Interviewer: What is the target, and what is its site like?

Designer: It is a PEP-utilising enzyme mobile domain-containing protein from the Patescibacteria group. The site spans helices and loops, mixing phenylalanine and proline rings with polar and charged side chains.

Interviewer: The target sequence is: MGNKVLLKGTGASPGIVRGIVRLVKFQEEVEMLSQGEILVTSFINPDFVSSIKRNPKISGIITDKGGATCHAAIIAREFKISYIAGAAGATKRLKNNLEVIIDGGKGIIYEAPQ

The starting design, a 92-residue minibinder, is: SVGKELHKLAKRLYKNGPSEETIEEAIEVFKKYDVDDIDEVEKMINYLVMMRDILEELSPDDIPKLGEYFEIVDEKLEKYERRLERLEREAA

In silico complex, binder last:
């Protein structure tokens, strides 16, 4: 892909999706997200996994830490949610409302064309 | 549970800002729990990172135990990140 690479991480669930970055601190905020939005947070814990299951229509997930659980990756695959784990600095470098393209198989985050 | 206590503290910290009482309570909760299963370790790491990020964003000054707080957070993060790696290897 010819787009500018913004960040890289570990591919945890495949899928190439274009979406809007939503920086999330608390798991209950996940349930307010819509299709076409990409959840960006520091780390996915079991409470976040539960929130994703209640609102599985989000298009993607990016986390700062590489501590992605088998459960989080399994759930992302079941719901066909693209997931990049361990993208260091994602929550600080990706701004809320930024449009990106992510490749959850390769673990690459691209700037979306304008 | 540790997740629920820390969730309430994190929300108080974010909504109301840091107070000596909130910082002291957070220190006590981090010292109180010594979790050893994967789910609880993941929750502990999440809240340690979240609460550090909130305080860095708020940039408070003049809280007496803030230095101790950051030292404890760094110590506990290192501990639990190593524990998670070991637990994940053992479960593989």
């Amino acid at each position: 892909m010819g787009n500018k690479v913004l960040l890289k991480g570990t591919g945890a669930s495949p899928g190439i999706v274009r979406g809007i970055v939503r920086l999330v601190k608390f798991q209950e905020e996940v349930e307010m997200l819509s299709q076409g939005e990409i959840l960006v947070t520091s780390f996915i814990n079991p409470d976040f996994v539960s929130s994703i299951k209640r609102n599985p229509k989000i298009s993607g997930i990016i986390t700062d830490k590489g501590g992605a659980t088998c459960h989080a990756a399994i759930i992302a695959r079941e719901f066909k949610i693209s997931y990049i784990a361990g993208a260091a600095g994602a929550t600080k470098r990706l701004k809320n409302n930024l449009e990106v393209i992510i490749d959850g198989g390769k673990g690459i985050i691209y700037e979306a064309p304008q | 549970s540790v997740g629920k206590e820390l969730h309430k503290l994190a929300k108080r910290l974010y909504k109301n800002g840091p107070s000596e009482e909130t910082i002291e309570e957070a220190i006590e909760v981090f010292k109180k729990y010594d979790v050893d299963d994967i789910d609880e370790v993941e929750k502990m790491i999440n809240y340690l990172v979240m609460m550090r990020d909130i305080l860095e964003e708020l940039s408070p000054d003049d809280i007496p135990k803030l230095g101790e707080y950051f030292e404890i957070v760094d110590e506990k993060l290192e501990k639990y990140e190593r524990r998670l790696e070991r637990l994940e290897r053992e479960a593989a």

How do they fit together?

Designer: The starting design has no reliably predicted position on the target. Every structure and outcome we discuss is computed rather than measured.

Interviewer: The first trial is Glu42Asp, in the binder's third helix. Is it predicted to bind more strongly?

Designer: No, it is predicted to bind more weakly. Aspartate keeps the negative charge on a shorter side chain. Neither version docks convincingly, so contacts cannot explain the decline.

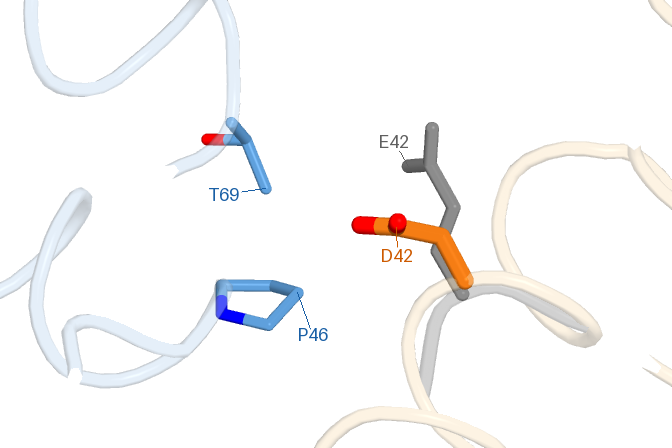
Glu42Asp near target Pro46 and Thr69, with the old binder laid onto the new pose, the old side chain gray, the new one orange and target residues blue. Here and below, any dashes link polar atoms that lie close in one sampled model; the text goes by what most predictions agree on, which may be fewer bonds.

Interviewer: I only want variants that improve binding. Does Asp53Tyr + Leu84Arg qualify?

Designer: It doesn't; predicted binding goes down. An acid in the third helix becomes aromatic, and a hydrophobic residue in the fourth becomes positive. The placement stays uncertain, and neither substitution can be blamed individually.

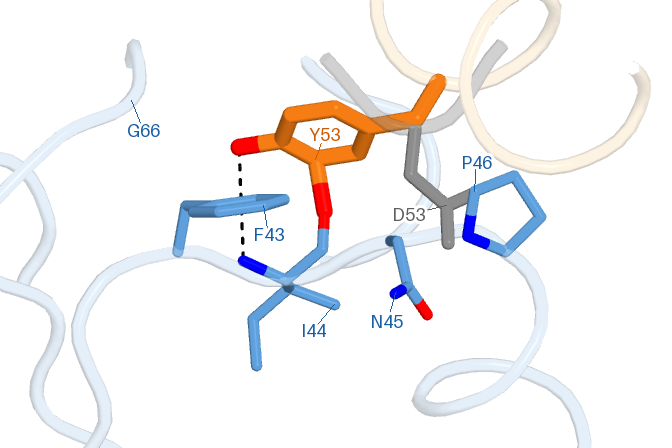
Asp53Tyr near target Phe43, Asn45 and Pro46, with the old binder laid onto the new pose.

Interviewer: Would Glu88Leu be a stronger or a weaker candidate?

Designer: Weaker, the prediction suggests. It trades a charge on the fourth helix for a hydrophobic side chain, with no dependable interface to show why that matters.

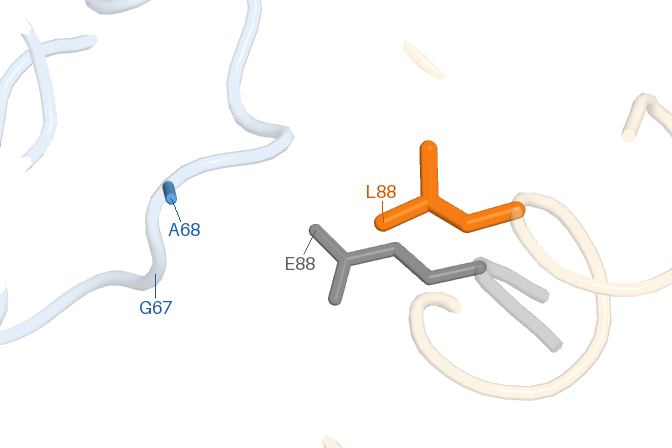
Glu88Leu beside target Gly67 and Ala68.

Interviewer: Say whether Tyr47Gln hurts or helps.

Designer: It hurts modelled binding. The third helix gives up an aromatic ring for a flexible amide. The binder's position remains unresolved, as does the cause.

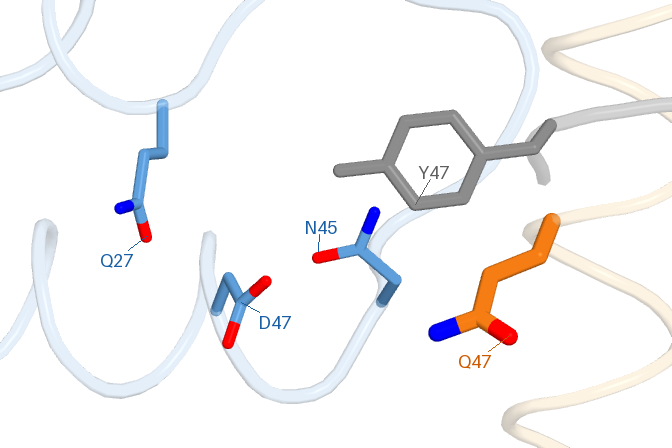
Tyr47Gln with target Gln27, Asn45 and Asp47.

Interviewer: Is Glu88Ser harmful or helpful?

Designer: Neither, apparently; predicted binding is about the same. A small hydroxyl side chain stands in for the acid, suggesting the charge is dispensable at this stage, though there is still no settled pose.

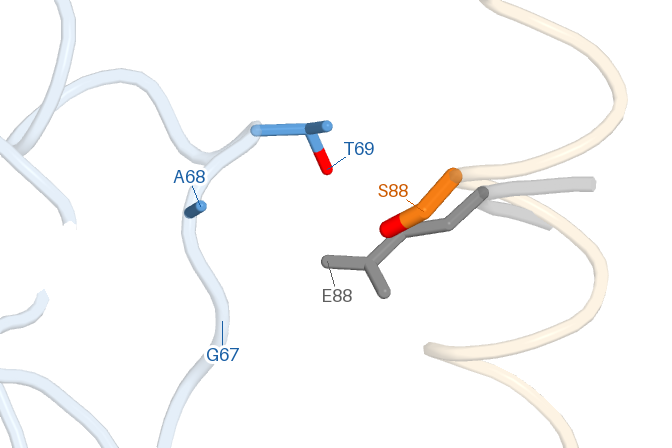
Glu88Ser with target Gly67, Ala68 and Thr69.

Interviewer: Would swapping the current lead for Glu88His improve our hit?

Designer: No, it is a predicted setback. Histidine puts a mostly neutral ring at the same fourth-helix position. Without trustworthy contacts, I cannot say why serine is tolerated while histidine and leucine fare worse.

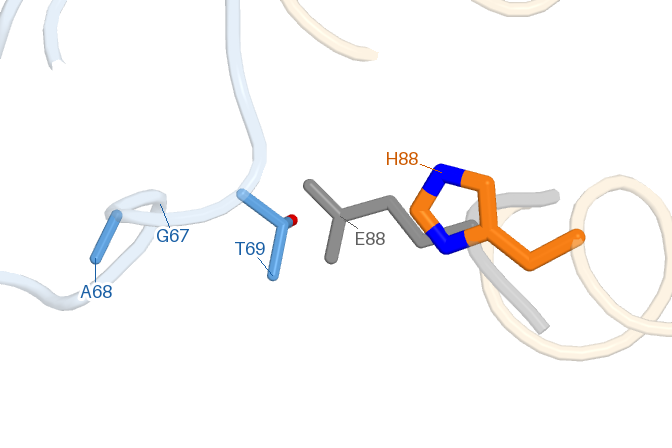
Glu88His with target Gly67, Ala68 and Thr69.

Interviewer: Is His7Ala predicted to bind more strongly?

Designer: No, computed binding is weaker. Alanine suits helices, but here it strips a ring capable of hydrogen bonding from the first helix. The docking is too uncertain to identify any lost partner.

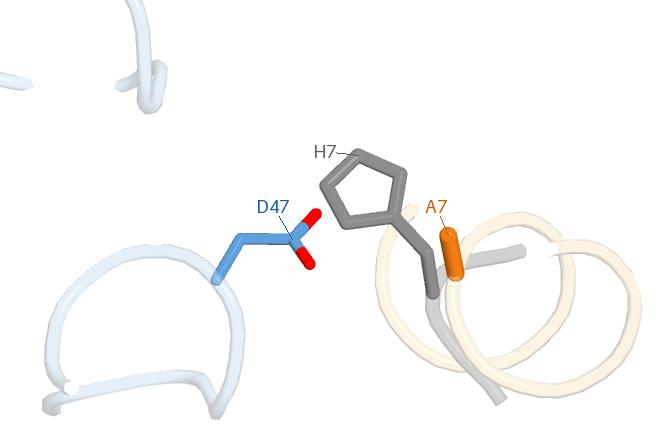
His7Ala near target Asp47, with the old binder laid onto the new pose.

Interviewer: Does Lys11Asn make the cut as an improvement?

Designer: It doesn't; expected binding falls. The first helix loses a long, positive side chain for a short amide less suited to helices. No reliable contacts explain the result, and the starting design remains the current lead.

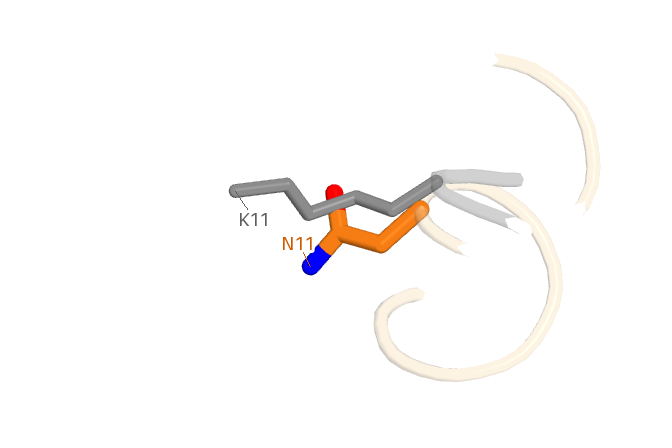
Lys11Asn, with the old binder laid onto the new pose and no target residue close enough to draw.

Interviewer: Would Asn46Gly make a stronger or a weaker candidate?

Designer: Far stronger, by prediction. The binder now has a defined position, with its Gly46, in the third helix, just grazing target Phe43 and Asn45. Glycine usually costs helix stability, but having no side chain lets a backbone approach another surface closely. My inference is that asparagine obstructs that approach. This variant becomes the current lead.

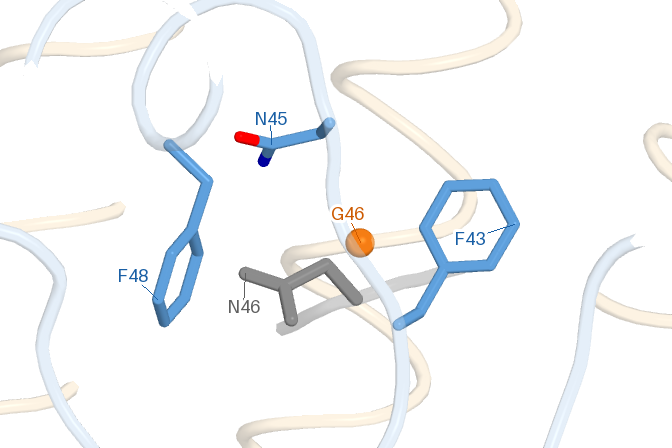
Asn46Gly with target Phe43, Asn45 and Phe48.

Interviewer: On that background, does Glu57Tyr hurt or help?

Designer: It hurts predicted binding. Binder Glu57, in the third helix, forms a salt bridge with target Lys25. Tyrosine only rests against that lysine, and binder Ile54 loses its own contact with it. An aromatic ring seems a poor replacement for the complementary charge.

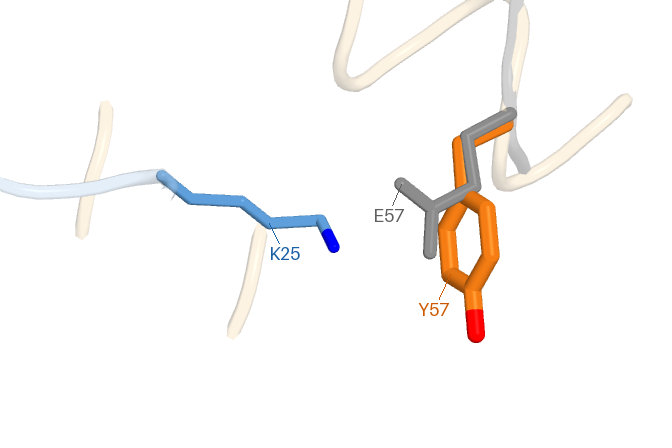
Glu57Tyr beside target Lys25.

Interviewer: Is Glu42Ile harmful or helpful?

Designer: Harmful, in the prediction. Binder Glu42 lies against target Phe43 and Pro46. Isoleucine keeps both and adds target Asn45, while binder Lys43 gains a salt bridge to target Asp47. Those gains do not explain the decline; more contacts need not mean a better design.

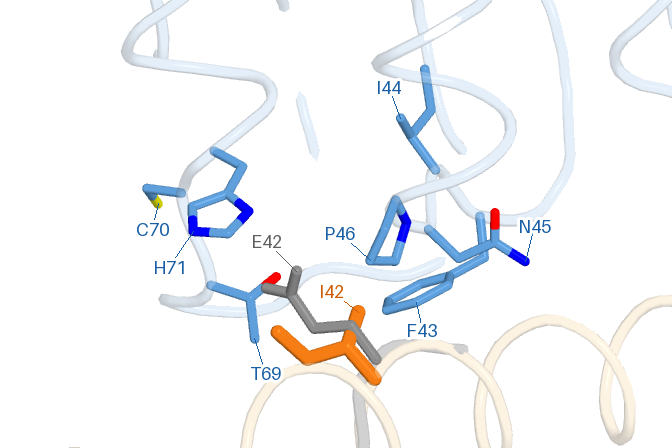
Glu42Ile among target residues including Phe43, Asn45, Pro46 and His71.

Interviewer: Would replacing the current lead with its Lys43Tyr + Val49Ala variant improve our hit?

Designer: Yes, it is a predicted improvement. Both positions are in the third helix. Where binder Lys43 touches only target Pro46, tyrosine spreads across target Asn45, Pro46 and Asp47 and hydrogen bonds to that aspartate. A ring tipped with a hydroxyl plausibly suits a proline next to an acid. At binder position 49, alanine keeps valine's contact with target Lys65 using less bulk.

Elsewhere, binder His7 goes from touching target Gln27 to hydrogen bonding with it, and binder Asp53 gains a salt bridge to target Lys92. Target Phe26 picks up binder Ala10 and loses binder Ile54. Neither substitution is tested alone, so the credit belongs to the pair, and both join Asn46Gly in the current lead.

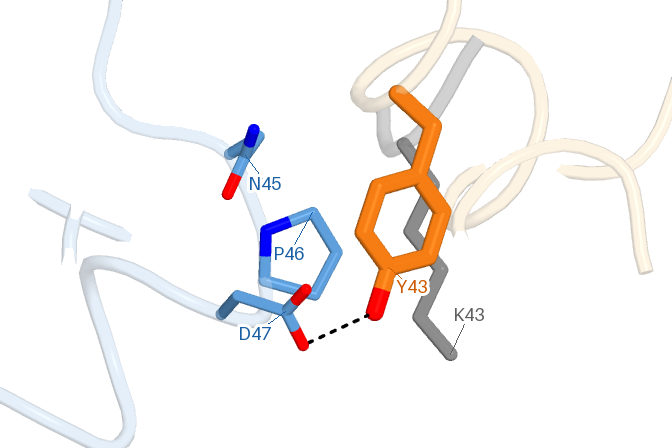
Lys43Tyr with target Asn45, Pro46 and Asp47.

Interviewer: Is Gly3Val expected to bind more strongly?

Designer: No, it is expected to bind more weakly. Neither residue makes lasting contact with the target, yet contacts along the same first helix rearrange. Binder His7 switches its hydrogen bond from target Gln27 to Asp47. Binder Ala10 and Lys11 leave target Phe26, binder Leu13 meets it, and binder Tyr14 meets target Glu28. The branched valine may act indirectly, by changing how the helix sits.

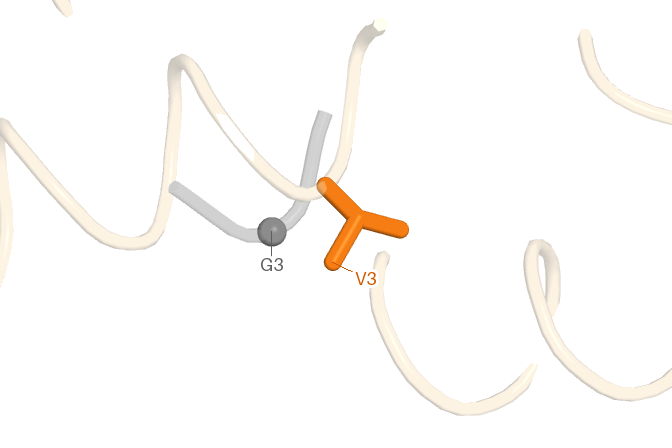
Gly3Val, with no target residue close enough to draw.

Interviewer: Does Glu42Ile qualify as an improvement now that the binder carries Tyr43 and Ala49?

Designer: It doesn't; predicted binding drops sharply. Isoleucine touches target Asn45 and Pro46 but gives up glutamate's contact with target Phe43. Binder Asp39 also leaves target Pro46, binder Asp53 loses its salt bridge to target Lys92, and binder Glu81 stops packing against target Lys65. Glutamate is preferred in both backgrounds, perhaps because its flexible, unbranched stem fits better.

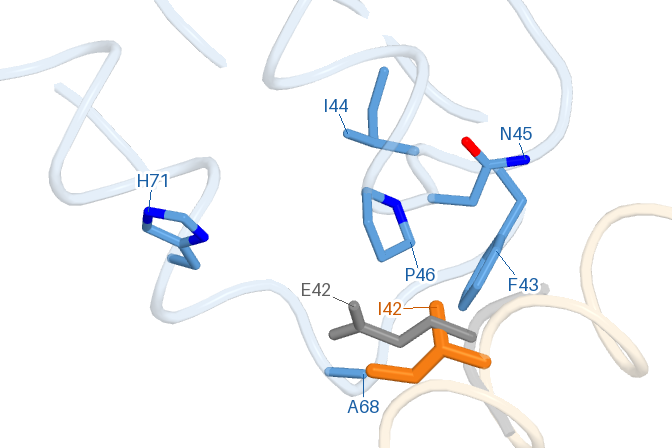
Glu42Ile among target residues including Phe43, Asn45, Pro46 and Ala68.

Interviewer: Would Met50Asp be a stronger or a weaker candidate?

Designer: Far weaker, as modelled. Binder Met50, in the third helix, nestles against target Lys25 and Phe26; with aspartate, the binder no longer docks reliably. An acid might look attractive near a lysine, but this position probably needs a nonpolar surface for the phenyl ring and the lysine's hydrocarbon stem.

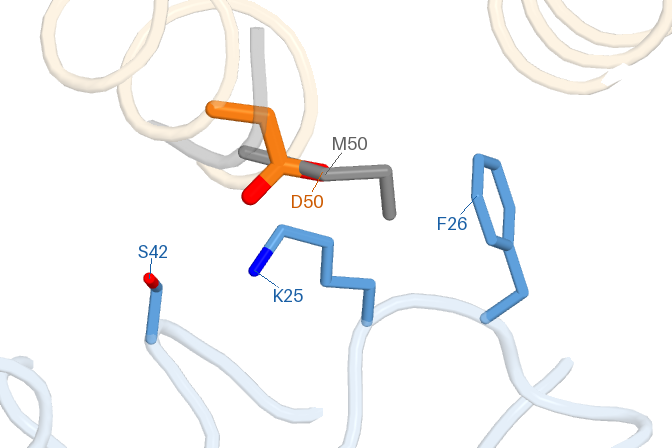
Met50Asp near target Lys25, Phe26 and Ser42, with the variant laid onto the earlier design's pose.

Interviewer: Tell me whether Ala49Glu + Glu81Asp hurts or helps.

Designer: It hurts predicted binding badly. In the current lead, binder Ala49 and Glu81 both touch target Lys65, and Glu81 forms a salt bridge to it from the fourth helix. The variant has no dependable placement. Crowding at position 49 or shorter reach at 81 could be responsible, but this trial cannot separate them.

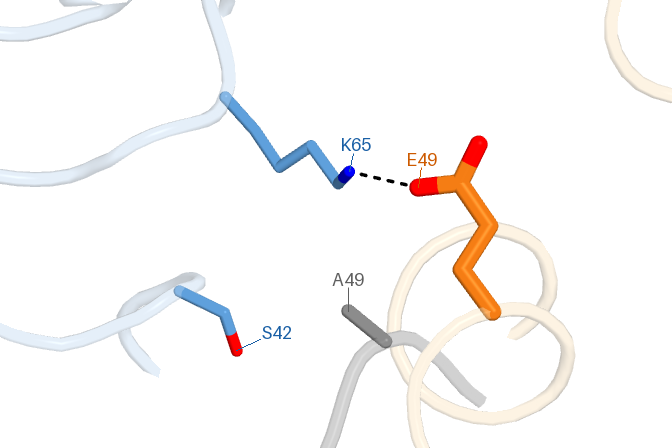
Ala49Glu, from the paired substitution, with target Ser42 and Lys65.

Interviewer: Is Ala49Glu alone harmful or helpful?

Designer: Very harmful, the prediction indicates. Glutamate turns alanine's simple contact with target Lys65 into a salt bridge, but the binder shifts. Its Asp39 and Glu42 leave target Pro46, and Glu42 also loses target Phe43. Binder Tyr47 and Met50 now meet that phenylalanine, while binder His7 meets target Phe26. So Ala49Glu suffices for a large decline, probably because the longer, charged side chain does not fit the earlier arrangement. The effect of Glu81Asp alone remains unknown.

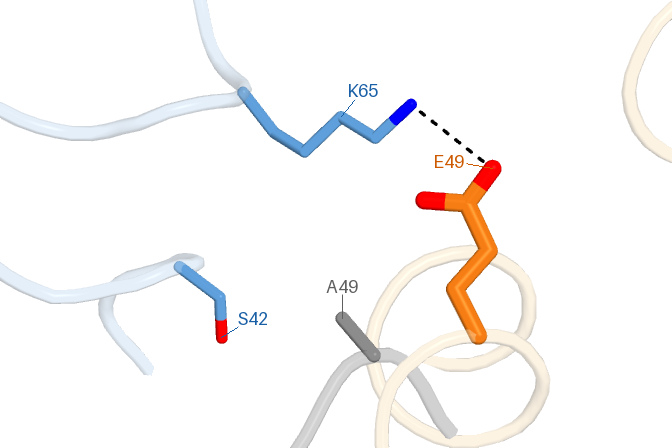
Ala49Glu alone, with target Ser42 and Lys65.

Interviewer: Would exchanging the current lead for its Met50Leu variant improve our hit?

Designer: Yes, computed binding improves. Leucine keeps methionine's contacts with target Lys25 and Phe26, using a less flexible hydrophobic side chain. Nearby, binder Asp53 gains a salt bridge to target Lys25 and no longer sits close to the like charge of target Asp64. Hydrogen bonds are lost between binder Asp53 and target Ser42, and between binder His7 and target Gln27. Preserved packing and better charge pairing may outweigh those losses. This becomes the current lead.

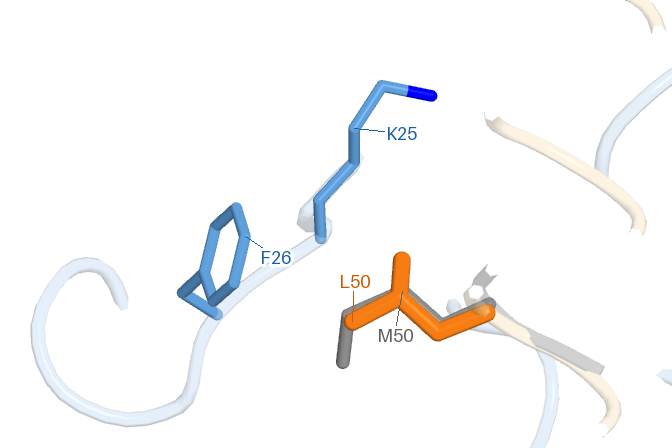
Met50Leu with target Lys25 and Phe26.

Interviewer: Which design is best overall?

Designer: The one carrying Lys43Tyr + Asn46Gly + Val49Ala + Met50Leu. It is predicted to bind far better than the start, with a confidently modelled interface. Its sequence is: SVGKELHKLAKRLYKNGPSEETIEEAIEVFKKYDVDDIDEVEYMIGYLALMRDILEELSPDDIPKLGEYFEIVDEKLEKYERRLERLEREAA

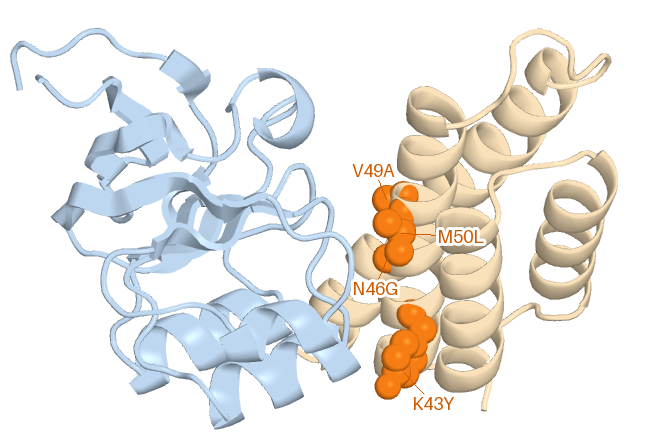
The whole final complex, with the target pale blue, the binder pale orange and side chains that differ from the start as orange spheres.

Interviewer: What does this target want from a binder?

Designer: The predictions favor a third helix that can sit close to the target, with glycine at binder position 46 opposite target Phe43 and Asn45. They favor nonpolar leucine at 50, against target Lys25 and Phe26, and, as a pair, tyrosine at 43 over target Pro46 and Asp47 with small alanine at 49 beside target Lys65. Binder Asp39, Glu42 and Ile45 complete the packing around target Phe43 and Pro46.

Around that center, they favor binder acids facing target lysines: Asp53 and Glu57 for Lys25, Asp53 and Glu56 for Lys92, and Glu81 for Lys65. From the first helix, binder Ala10, Lys11 and Tyr14 cover target Phe26, while binder His7 and Lys11 make polar contacts with target Glu28. From the fourth, binder Leu77 touches target Lys65, and binder Glu88 hydrogen bonds to target Thr69.

On the binder, the predictions argue against glutamate at 49, aspartate at 50, isoleucine at 42, tyrosine at 57 and valine at 3. A new salt bridge appears to be a poor bargain when it disturbs the central packing.